Interviewer: How does a nanobody grip a surface that mixes exposed hydrophobic patches with charges of both signs? That is the problem posed by this Clp R domain-containing protein from Actinomycetes.

The target sequence is MTEDLFKPNVRYTPRLRAILLAAETEAANRGCDFVGVEHVQLAILGDPWAIPTQVIAREKGRVDKIAADLRGVLDSDGYKGIKPPPES

The starting nanobody is QVQLVETGGGLVQAGGSLRLSCATSGFTFSAFRLGWYRQAPGKERELVASIDSDGDTDYADSVKGRFTISRDNAKNTISLEMNSLKPDDTAVYYCNIVPEYPEFAANWGQGTQVTVSS

Predicted structure:
């Protein structure tokens, strides 16, 4: 139960749960102690069968390149800063 | 509805050639990295060839120089040209999108059987 931010009794789909887990992995692999919309968006793009991903494809978006560009931002020094990430 | 239909498999002698084709409907593959996988009995499904939306290809070491993947975005199809076939290439072959995370792979077709005899 998400007591601070979400209404009780709202069901989250198995696909959304899988996407949120992938987003957590994206954040953890980069040493982040938070999950932001950028991690969620990257995870959505990494799921070709998610409705938003299919909409982007239908509108002639190159999903694989959009995901690569977003990943490049997340891996950049500007996003991560200059200091090494914390150990963990 | 999303459909992936693999064709072109068959029985062939070692050293022979086959061309597999994958027809899709209900979905546009042109936006995605696409690939061919294979699965031999008792083994896990493995990616053998992929091609991205720019046409850049990648191959498993076991098939480099013998297999060629191609895509036709106008027909929403991908193909696998297989030359110098070996008995170890015997498997059911599947086409699909190659997702960034393997756990998101879904909507598999029935595949097409390739059998390479000695």
């Amino acid at each position: 139960m998400t007591e601070d931010l979400f209404k009780p009794n709202v069901r989250y789909t198995p696909r959304l749960r899988a996407i949120l887990l992938a987003a957590e992995t994206e954040a953890a692999n980069r040493g982040c102690d938070f999950v932001g919309v950028e991690h969620v968006q990257l995870a959505i793009l990494g799921d070709p069968w998610a409705i938003p991903t299919q909409v982007i494809a239908r509108e002639k978006g190159r999903v694989d390149k959009i995901a690569a560009d977003l990943r490049g931002v997340l891996d950049s020094d500007g996003y991560k800063g200059i200091k090494p990430p914390p150990e963990s | 509805q999303v459909q992936l239909v693999e064709t072109g498999g068959g029985l062939v002698q070692a050293g022979g050639s086959l061309r597999l084709s994958c027809a899709t409907s209900g979905f546009t593959f042109s936006a995605f990295r696409l690939g061919w996988y294979r699965q031999a009995p008792g083994k896990e499904r493995e990616l053998v060839a992929s091609i991205d939306s720019d046409g850049d290809t990648d191959y498993a070491d076991s098939v480099k120089g013998r297999f060629t993947i191609s895509r036709d975005n106008a027909k929403n199809t991908i193909s696998l040209e297989m030359n110098s076939l070996k008995p170890d290439d015997t498997a059911v072959y599947y086409c699909n999108i190659v997702p960034e995370y393997p756990e998101f792979a879904a909507n598999w077709g029935q595949g097409t059987q390739v059998t390479v005899s000695s």

Designer: It has to cover the nonpolar patches while accommodating the charges beside them. All structures and binding outcomes here are model predictions, not experimental findings. Numbering runs sequentially along each chain, without an antibody scheme.

At the start, the binder's V2, F27, I97, A106 and N107 gather around target W49. CDR1 lies against target A57, V63 and D64, CDR2 meets the charged R62, D64 and K65, and CDR3 reaches across to A22, E26 and R71. Each mutant is compared with the reference, the best design so far.

Interviewer: What happens with A31->G/R33->F/Y101->F in the binder?

Designer: It comes out far behind in the prediction, with no reliable pose. Originally A31 rests on target A57 and makes backbone hydrogen bonds with V63 and D64, R33 grazes D64, and Y101 hydrogen bonds to E26. The mutant removes a methyl, a charge and a hydroxyl together, so the cause can't be singled out.

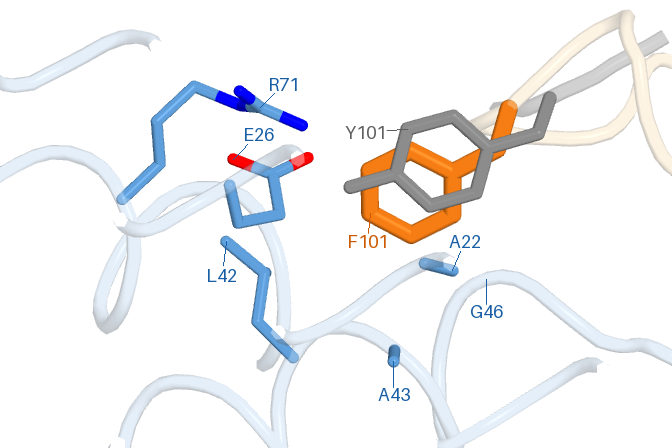
Y101->F near target A22, E26 and A43, with the old side chain gray, the new one orange and target residues blue. Dashes in these pictures mark polar contacts in a single prediction; some don't hold up in repeat predictions, and the text doesn't count them.

Interviewer: And F27->Y/R33->S/P99->L?

Designer: This mutant falls behind in the prediction, and its placement is uncertain. In the reference, F27 of CDR1 lies on target W49 and P99 of CDR3 on P48. Adding a hydroxyl or freeing the proline's backbone could disturb that nonpolar patch, though shortening R33 may also matter.

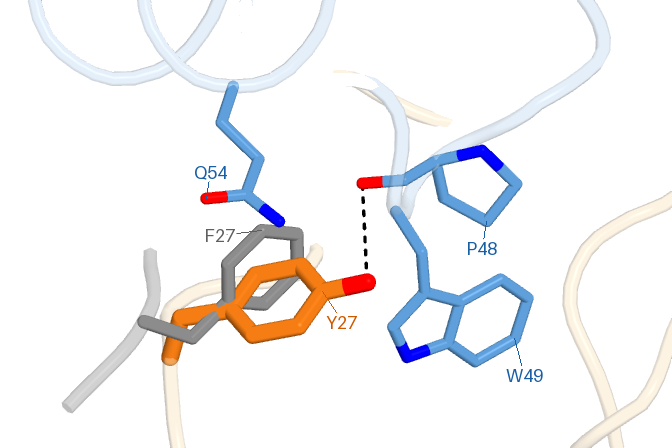
F27->Y beside target P48, W49 and Q54.

Interviewer: What about F27->P/F32->P/I97->T?

Designer: The prediction puts it far behind, without a dependable pose. The binder's F27 and I97 cover target W49, while F32 spans P48, T53, A57 and V63. Two aromatic rings give way to prolines and isoleucine to a smaller polar residue, which plausibly costs both hydrophobic contact and loop shape.

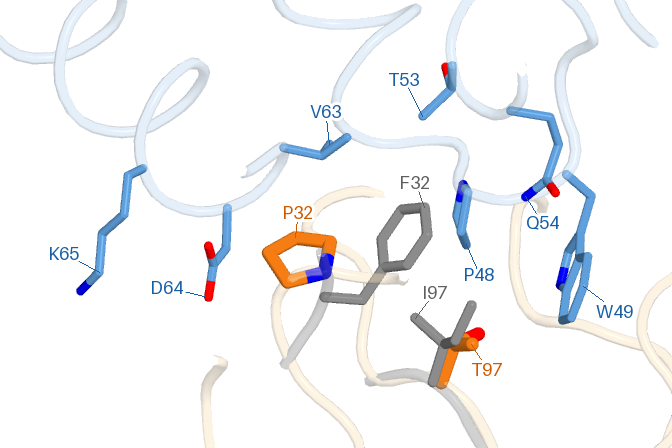
F32->P/I97->T laid onto the reference pose, near target P48, W49, T53 and V63.

Interviewer: How does A31->E/F32->T/N107->Y fare?

Designer: It comes out far behind in the prediction, and no binding arrangement is convincing. Glutamate brings bulk and charge where alanine meets target A57, threonine replaces the broadly contacting F32 ring, and tyrosine enlarges a CDR3 residue beside target W49. Any of these could be responsible.

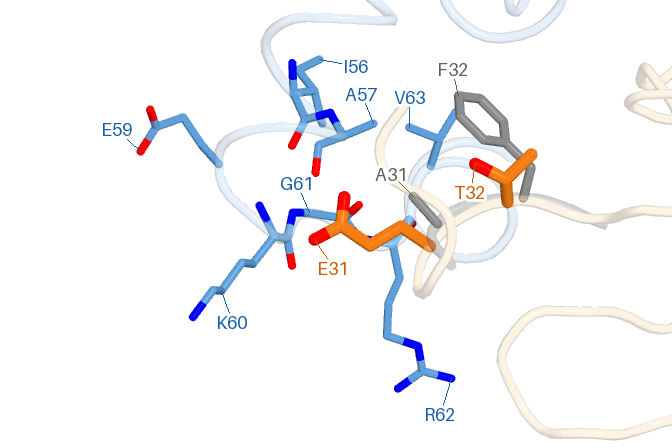
A31->E/F32->T laid onto the reference pose, near target A57, R62 and V63.

Interviewer: Take D54->W/N96->E/N107->Y.

Designer: That lands far behind in the prediction, with its pose unresolved. D54 in CDR2 forms salt bridges with target R62 and K65, which tryptophan cannot do. The other changes put charge and bulk near target W49, so the lost bridges are only one candidate explanation.

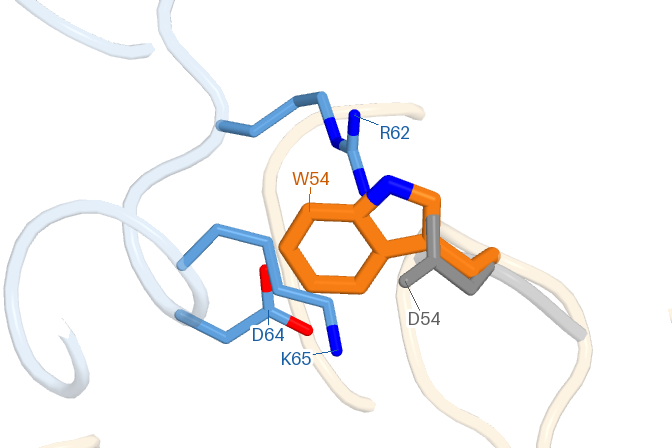
D54->W laid onto the reference pose, beside target R62, D64 and K65.

Interviewer: What does E100->L do alone?

Designer: It comes out ahead in the prediction and becomes the reference. This CDR3 glutamate had a salt bridge with target R71. Leucine gives that up but still touches R71, and adds L42 and G46. Elsewhere, binder R33 gains a hydrogen bond involving backbone with target D64, while A106 eases away from W49. I infer that covering nonpolar surface is worth more here than the ion pair.

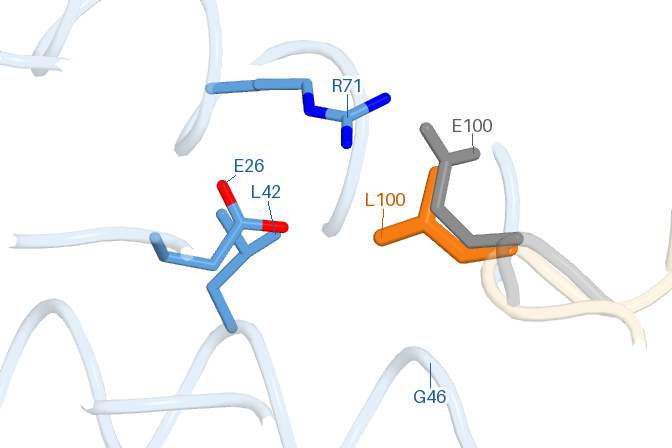
E100->L among target E26, L42, G46 and R71.

Interviewer: And A31->D on that background?

Designer: The mutant drops far behind in the prediction and has no trustworthy pose. Alanine sits against target A57, with its backbone bonded to V63 and D64. Aspartate probably crowds that close approach, and it brings a negative charge near the target's own D64.

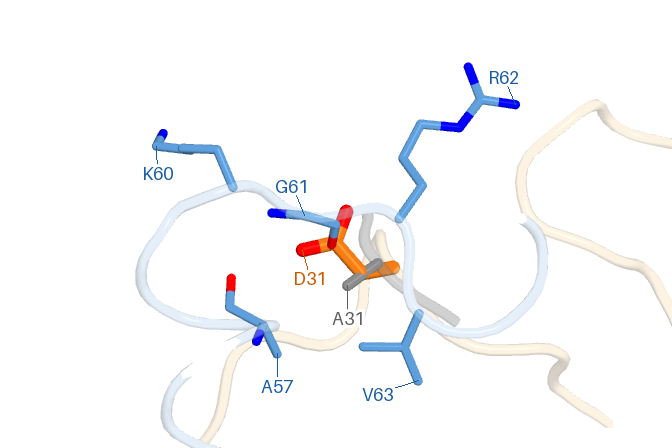
A31->D near target A57, G61, R62 and V63.

Interviewer: What about a larger side chain, L100->W?

Designer: It comes out level in the prediction, so leucine stays. Tryptophan keeps the contact with target R71 but loses L42 and G46. The position seems to accept either uncharged, hydrophobic residue, though the contacts don't explain why those losses cost nothing evident.

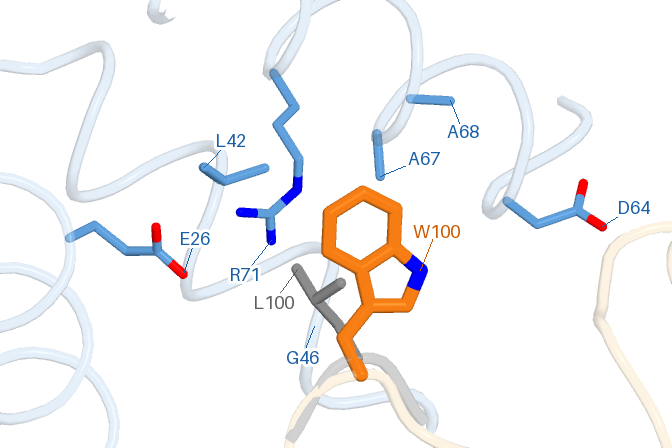
L100->W near target L42, G46 and R71.

Interviewer: How about T28->V in CDR1?

Designer: The prediction has it about even, and threonine is kept. Valine swaps a hydroxyl for a methyl, retains target A57 and also reaches R58. That extra contact brings no clear benefit.

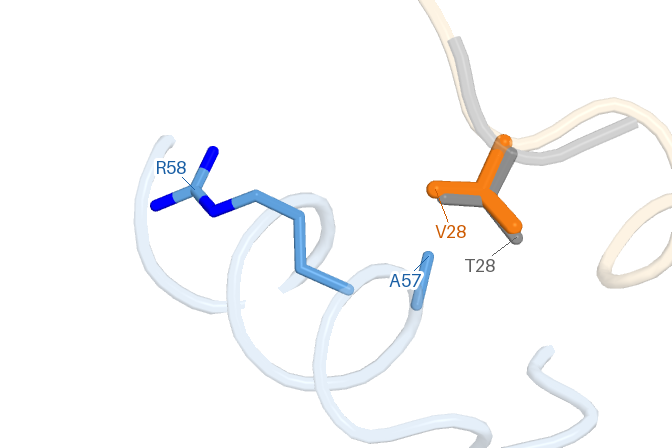
T28->V beside target A57 and R58.

Interviewer: And Y101->F by itself?

Designer: It comes out neither ahead nor behind in the prediction, so tyrosine remains. Phenylalanine loses the hydrogen bond to target E26 but still lies against A22, E26, A43 and G46, and adds L42. Binder F104 also picks up A22. The ring appears to matter more than its hydroxyl, which suggests the first mutant's trouble lay with its other changes.

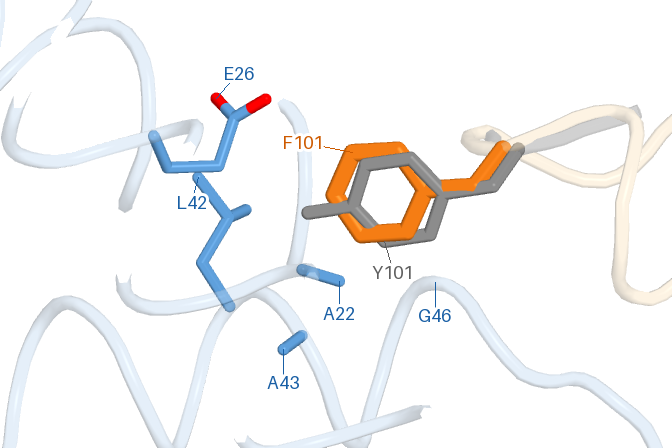
Y101->F among target A22, E26, L42, A43 and G46.

Interviewer: What comes of T28->D/F104->W/A106->V?

Designer: This one moves ahead in the prediction, and all three changes enter the reference. D28 still touches target A57. In CDR3, W104 keeps G46 and D47 while trading A18 and I19 for A22, and V106 settles against W49, which alanine only brushed.

Neighbouring binder residues adjust too. L100 leaves target L42 and R71 for E26 and A43 and gains a backbone hydrogen bond with G46, while Y101 stops packing against E26. The larger side chains may seat CDR3 better, but no single change can take the credit.

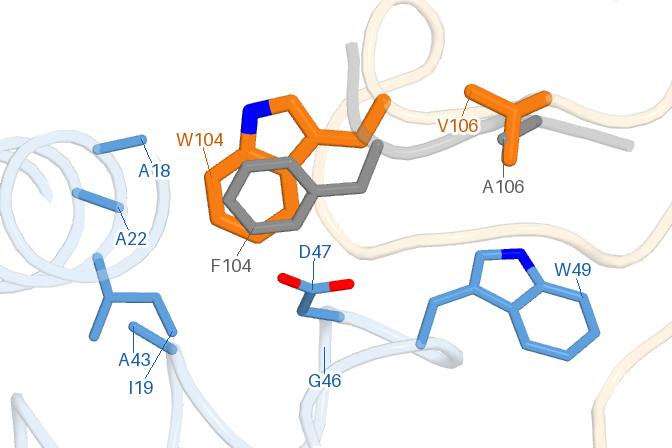
F104->W/A106->V near target A22, G46, D47 and W49.

Interviewer: And L34->M/S53->G?

Designer: The pair comes out ahead in the prediction and is carried forward. Neither leucine nor methionine at 34 in CDR1 touches the target consistently. In CDR2, glycine loses serine's side-chain hydrogen bonds to target R62 and D64 but keeps the backbone bond to D64. Binder D52 also loses its salt bridge to K65, and D54 its packing there. The contacts don't explain the gain; loop flexibility or internal packing might.

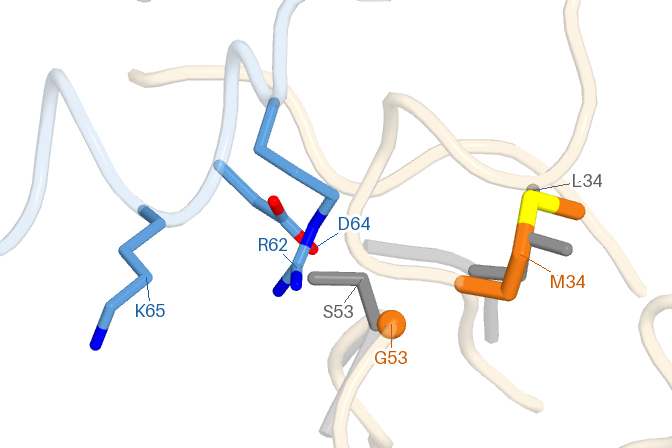
L34->M/S53->G with target R62, D64 and K65.

Interviewer: What does A31->I do?

Designer: It ends up far behind in the prediction, with no settled pose. Isoleucine is nonpolar like alanine, so charge cannot explain this result. More likely, a bulky side chain beside target A57 prevents the close backbone pairing with V63 and D64, a reason that also fits aspartate.

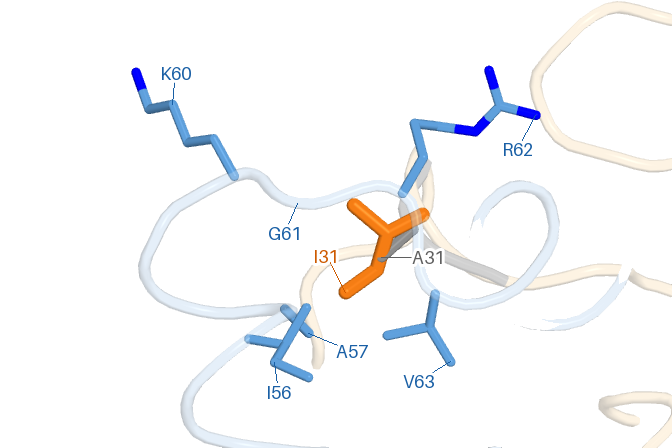
A31->I laid onto the reference pose, near target A57, G61 and V63.

Interviewer: How does F27->Y/F32->Y/R33->H compare?

Designer: It trails far behind in the prediction and cannot be placed with confidence. Both rings survive, but each gains a hydroxyl at a largely nonpolar contact: target W49 for F27, and P48, T53, A57 and V63 for F32. Burying a hydroxyl without a partner is costly, although replacing R33 near target D64 confounds that reading.

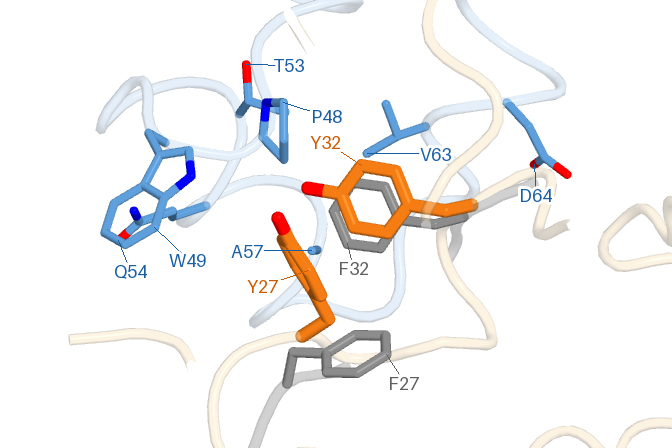
F27->Y/F32->Y near target P48, W49, T53, A57 and V63.

Interviewer: What about G53->E?

Designer: That comes out far behind in the prediction. Glutamate lies against target R62 and hydrogen bonds to the backbone of K65, but glycine's backbone bond to D64 is gone. Binder R33 gains a salt bridge with D64 and W104 reaches A18, while L100 loses A43. The new contacts evidently don't compensate, perhaps because a long acidic side chain displaces the loop from the acidic D64.

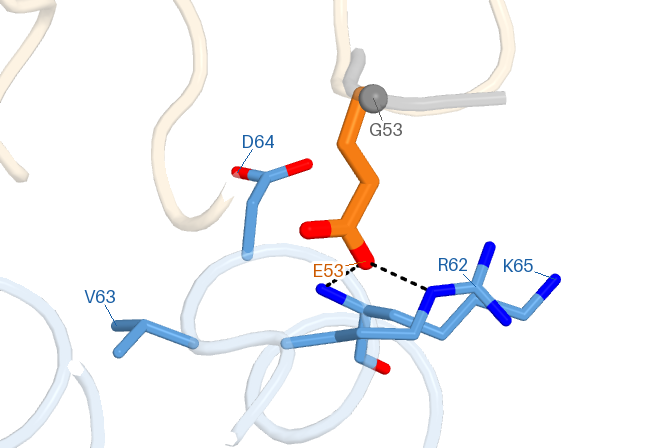
G53->E beside target R62, D64 and K65.

Interviewer: And D28->H/A31->M/G53->L?

Designer: The prediction leaves it far behind, lacking a credible pose. All three side chains grow, at positions that touched target A57 or bonded through backbone to V63 and D64. Crowding at 31 and 53 would fit the single changes there, but this mutant can't apportion the loss.

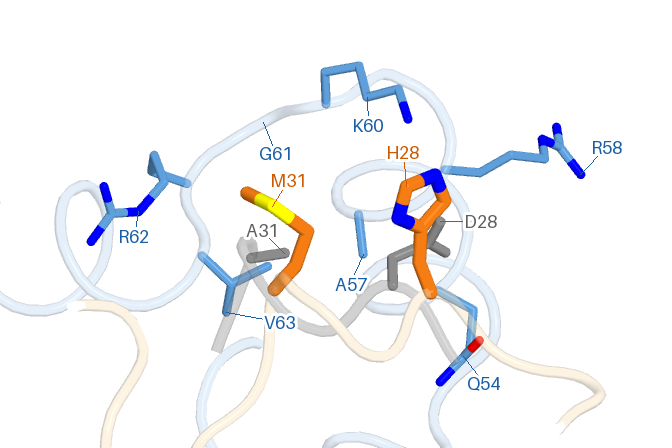
D28->H/A31->M near target A57, R58 and V63.

Interviewer: What happens with A31->S?

Designer: It comes out level in the prediction, and alanine is retained. Serine preserves the contact with target A57 and the backbone bonds with V63 and D64, and adds a hydrogen bond to the backbone of G61. A small polar group fits, supporting size as the main constraint.

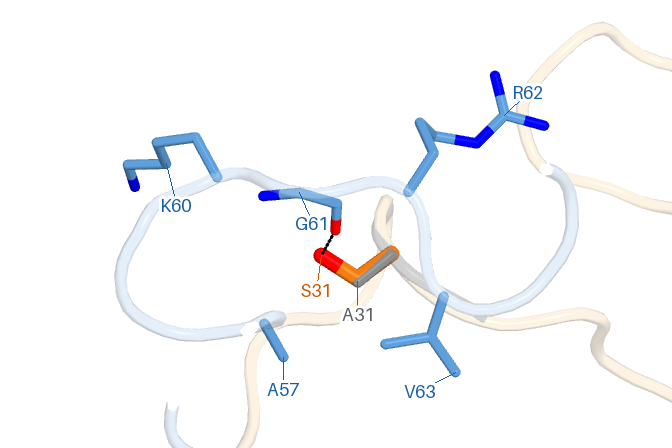
A31->S near target A57, G61 and V63.

Interviewer: And D28->T/D52->S?

Designer: This mutant falls behind in the prediction, so both aspartates stay. Threonine at 28 still touches target A57. Serine at 52 removes a negative charge close to target D64 and makes little contact there. Relieving that repulsion might be expected to help, so the contacts don't explain the result, and either change could be the cause.

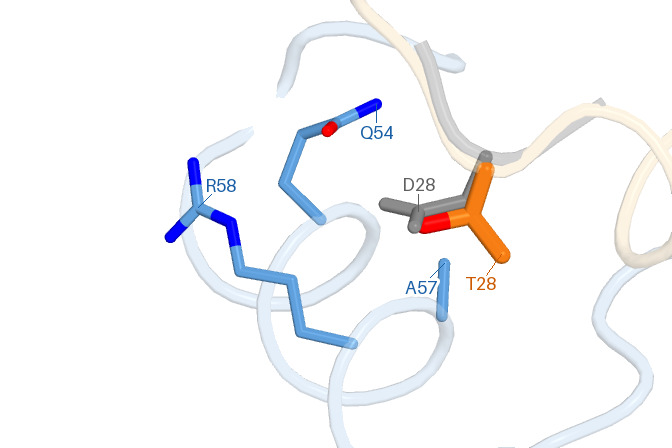
D28->T beside target Q54, A57 and R58.

Interviewer: Which design is best overall?

Designer: The one carrying T28->D/L34->M/S53->G/E100->L/F104->W/A106->V. It comes out far ahead of the start in the prediction, although its modelled interface is only moderately confident.

Its sequence is QVQLVETGGGLVQAGGSLRLSCATSGFDFSAFRMGWYRQAPGKERELVASIDGDGDTDYADSVKGRFTISRDNAKNTISLEMNSLKPDDTAVYYCNIVPLYPEWAVNWGQGTQVTVSS

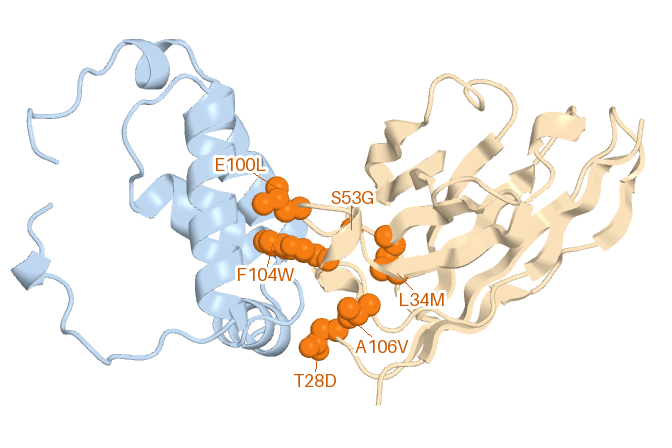
The final complex, with the target pale blue, the binder pale orange and side chains that differ from the start as orange spheres.

Interviewer: So what does this target want from a binder?

Designer: The predictions favor nonpolar cover for target P48 and W49, supplied by binder V2, F27, I97, P99 and V106, with F32 extending to T53, A57 and V63. Mutants altering either phenylalanine fall behind, though always with other changes present.

Along target V63 and D64, they favor close backbone contact and small side chains: alanine or serine at binder position 31, and glycine or serine at 53. Bulky or acidic replacements there are the clearest things to avoid. Nearby, the best design keeps D54 paired with target R62, along with D28 and D52.

Around target A22, E26, A43 and G46, they favor a hydrophobic residue over glutamate at binder position 100 and accept either tyrosine or phenylalanine at 101, with W104 alongside as part of a favorable combination. An added salt bridge or hydrogen bond is no guarantee of better predicted binding, especially when it displaces a close backbone fit.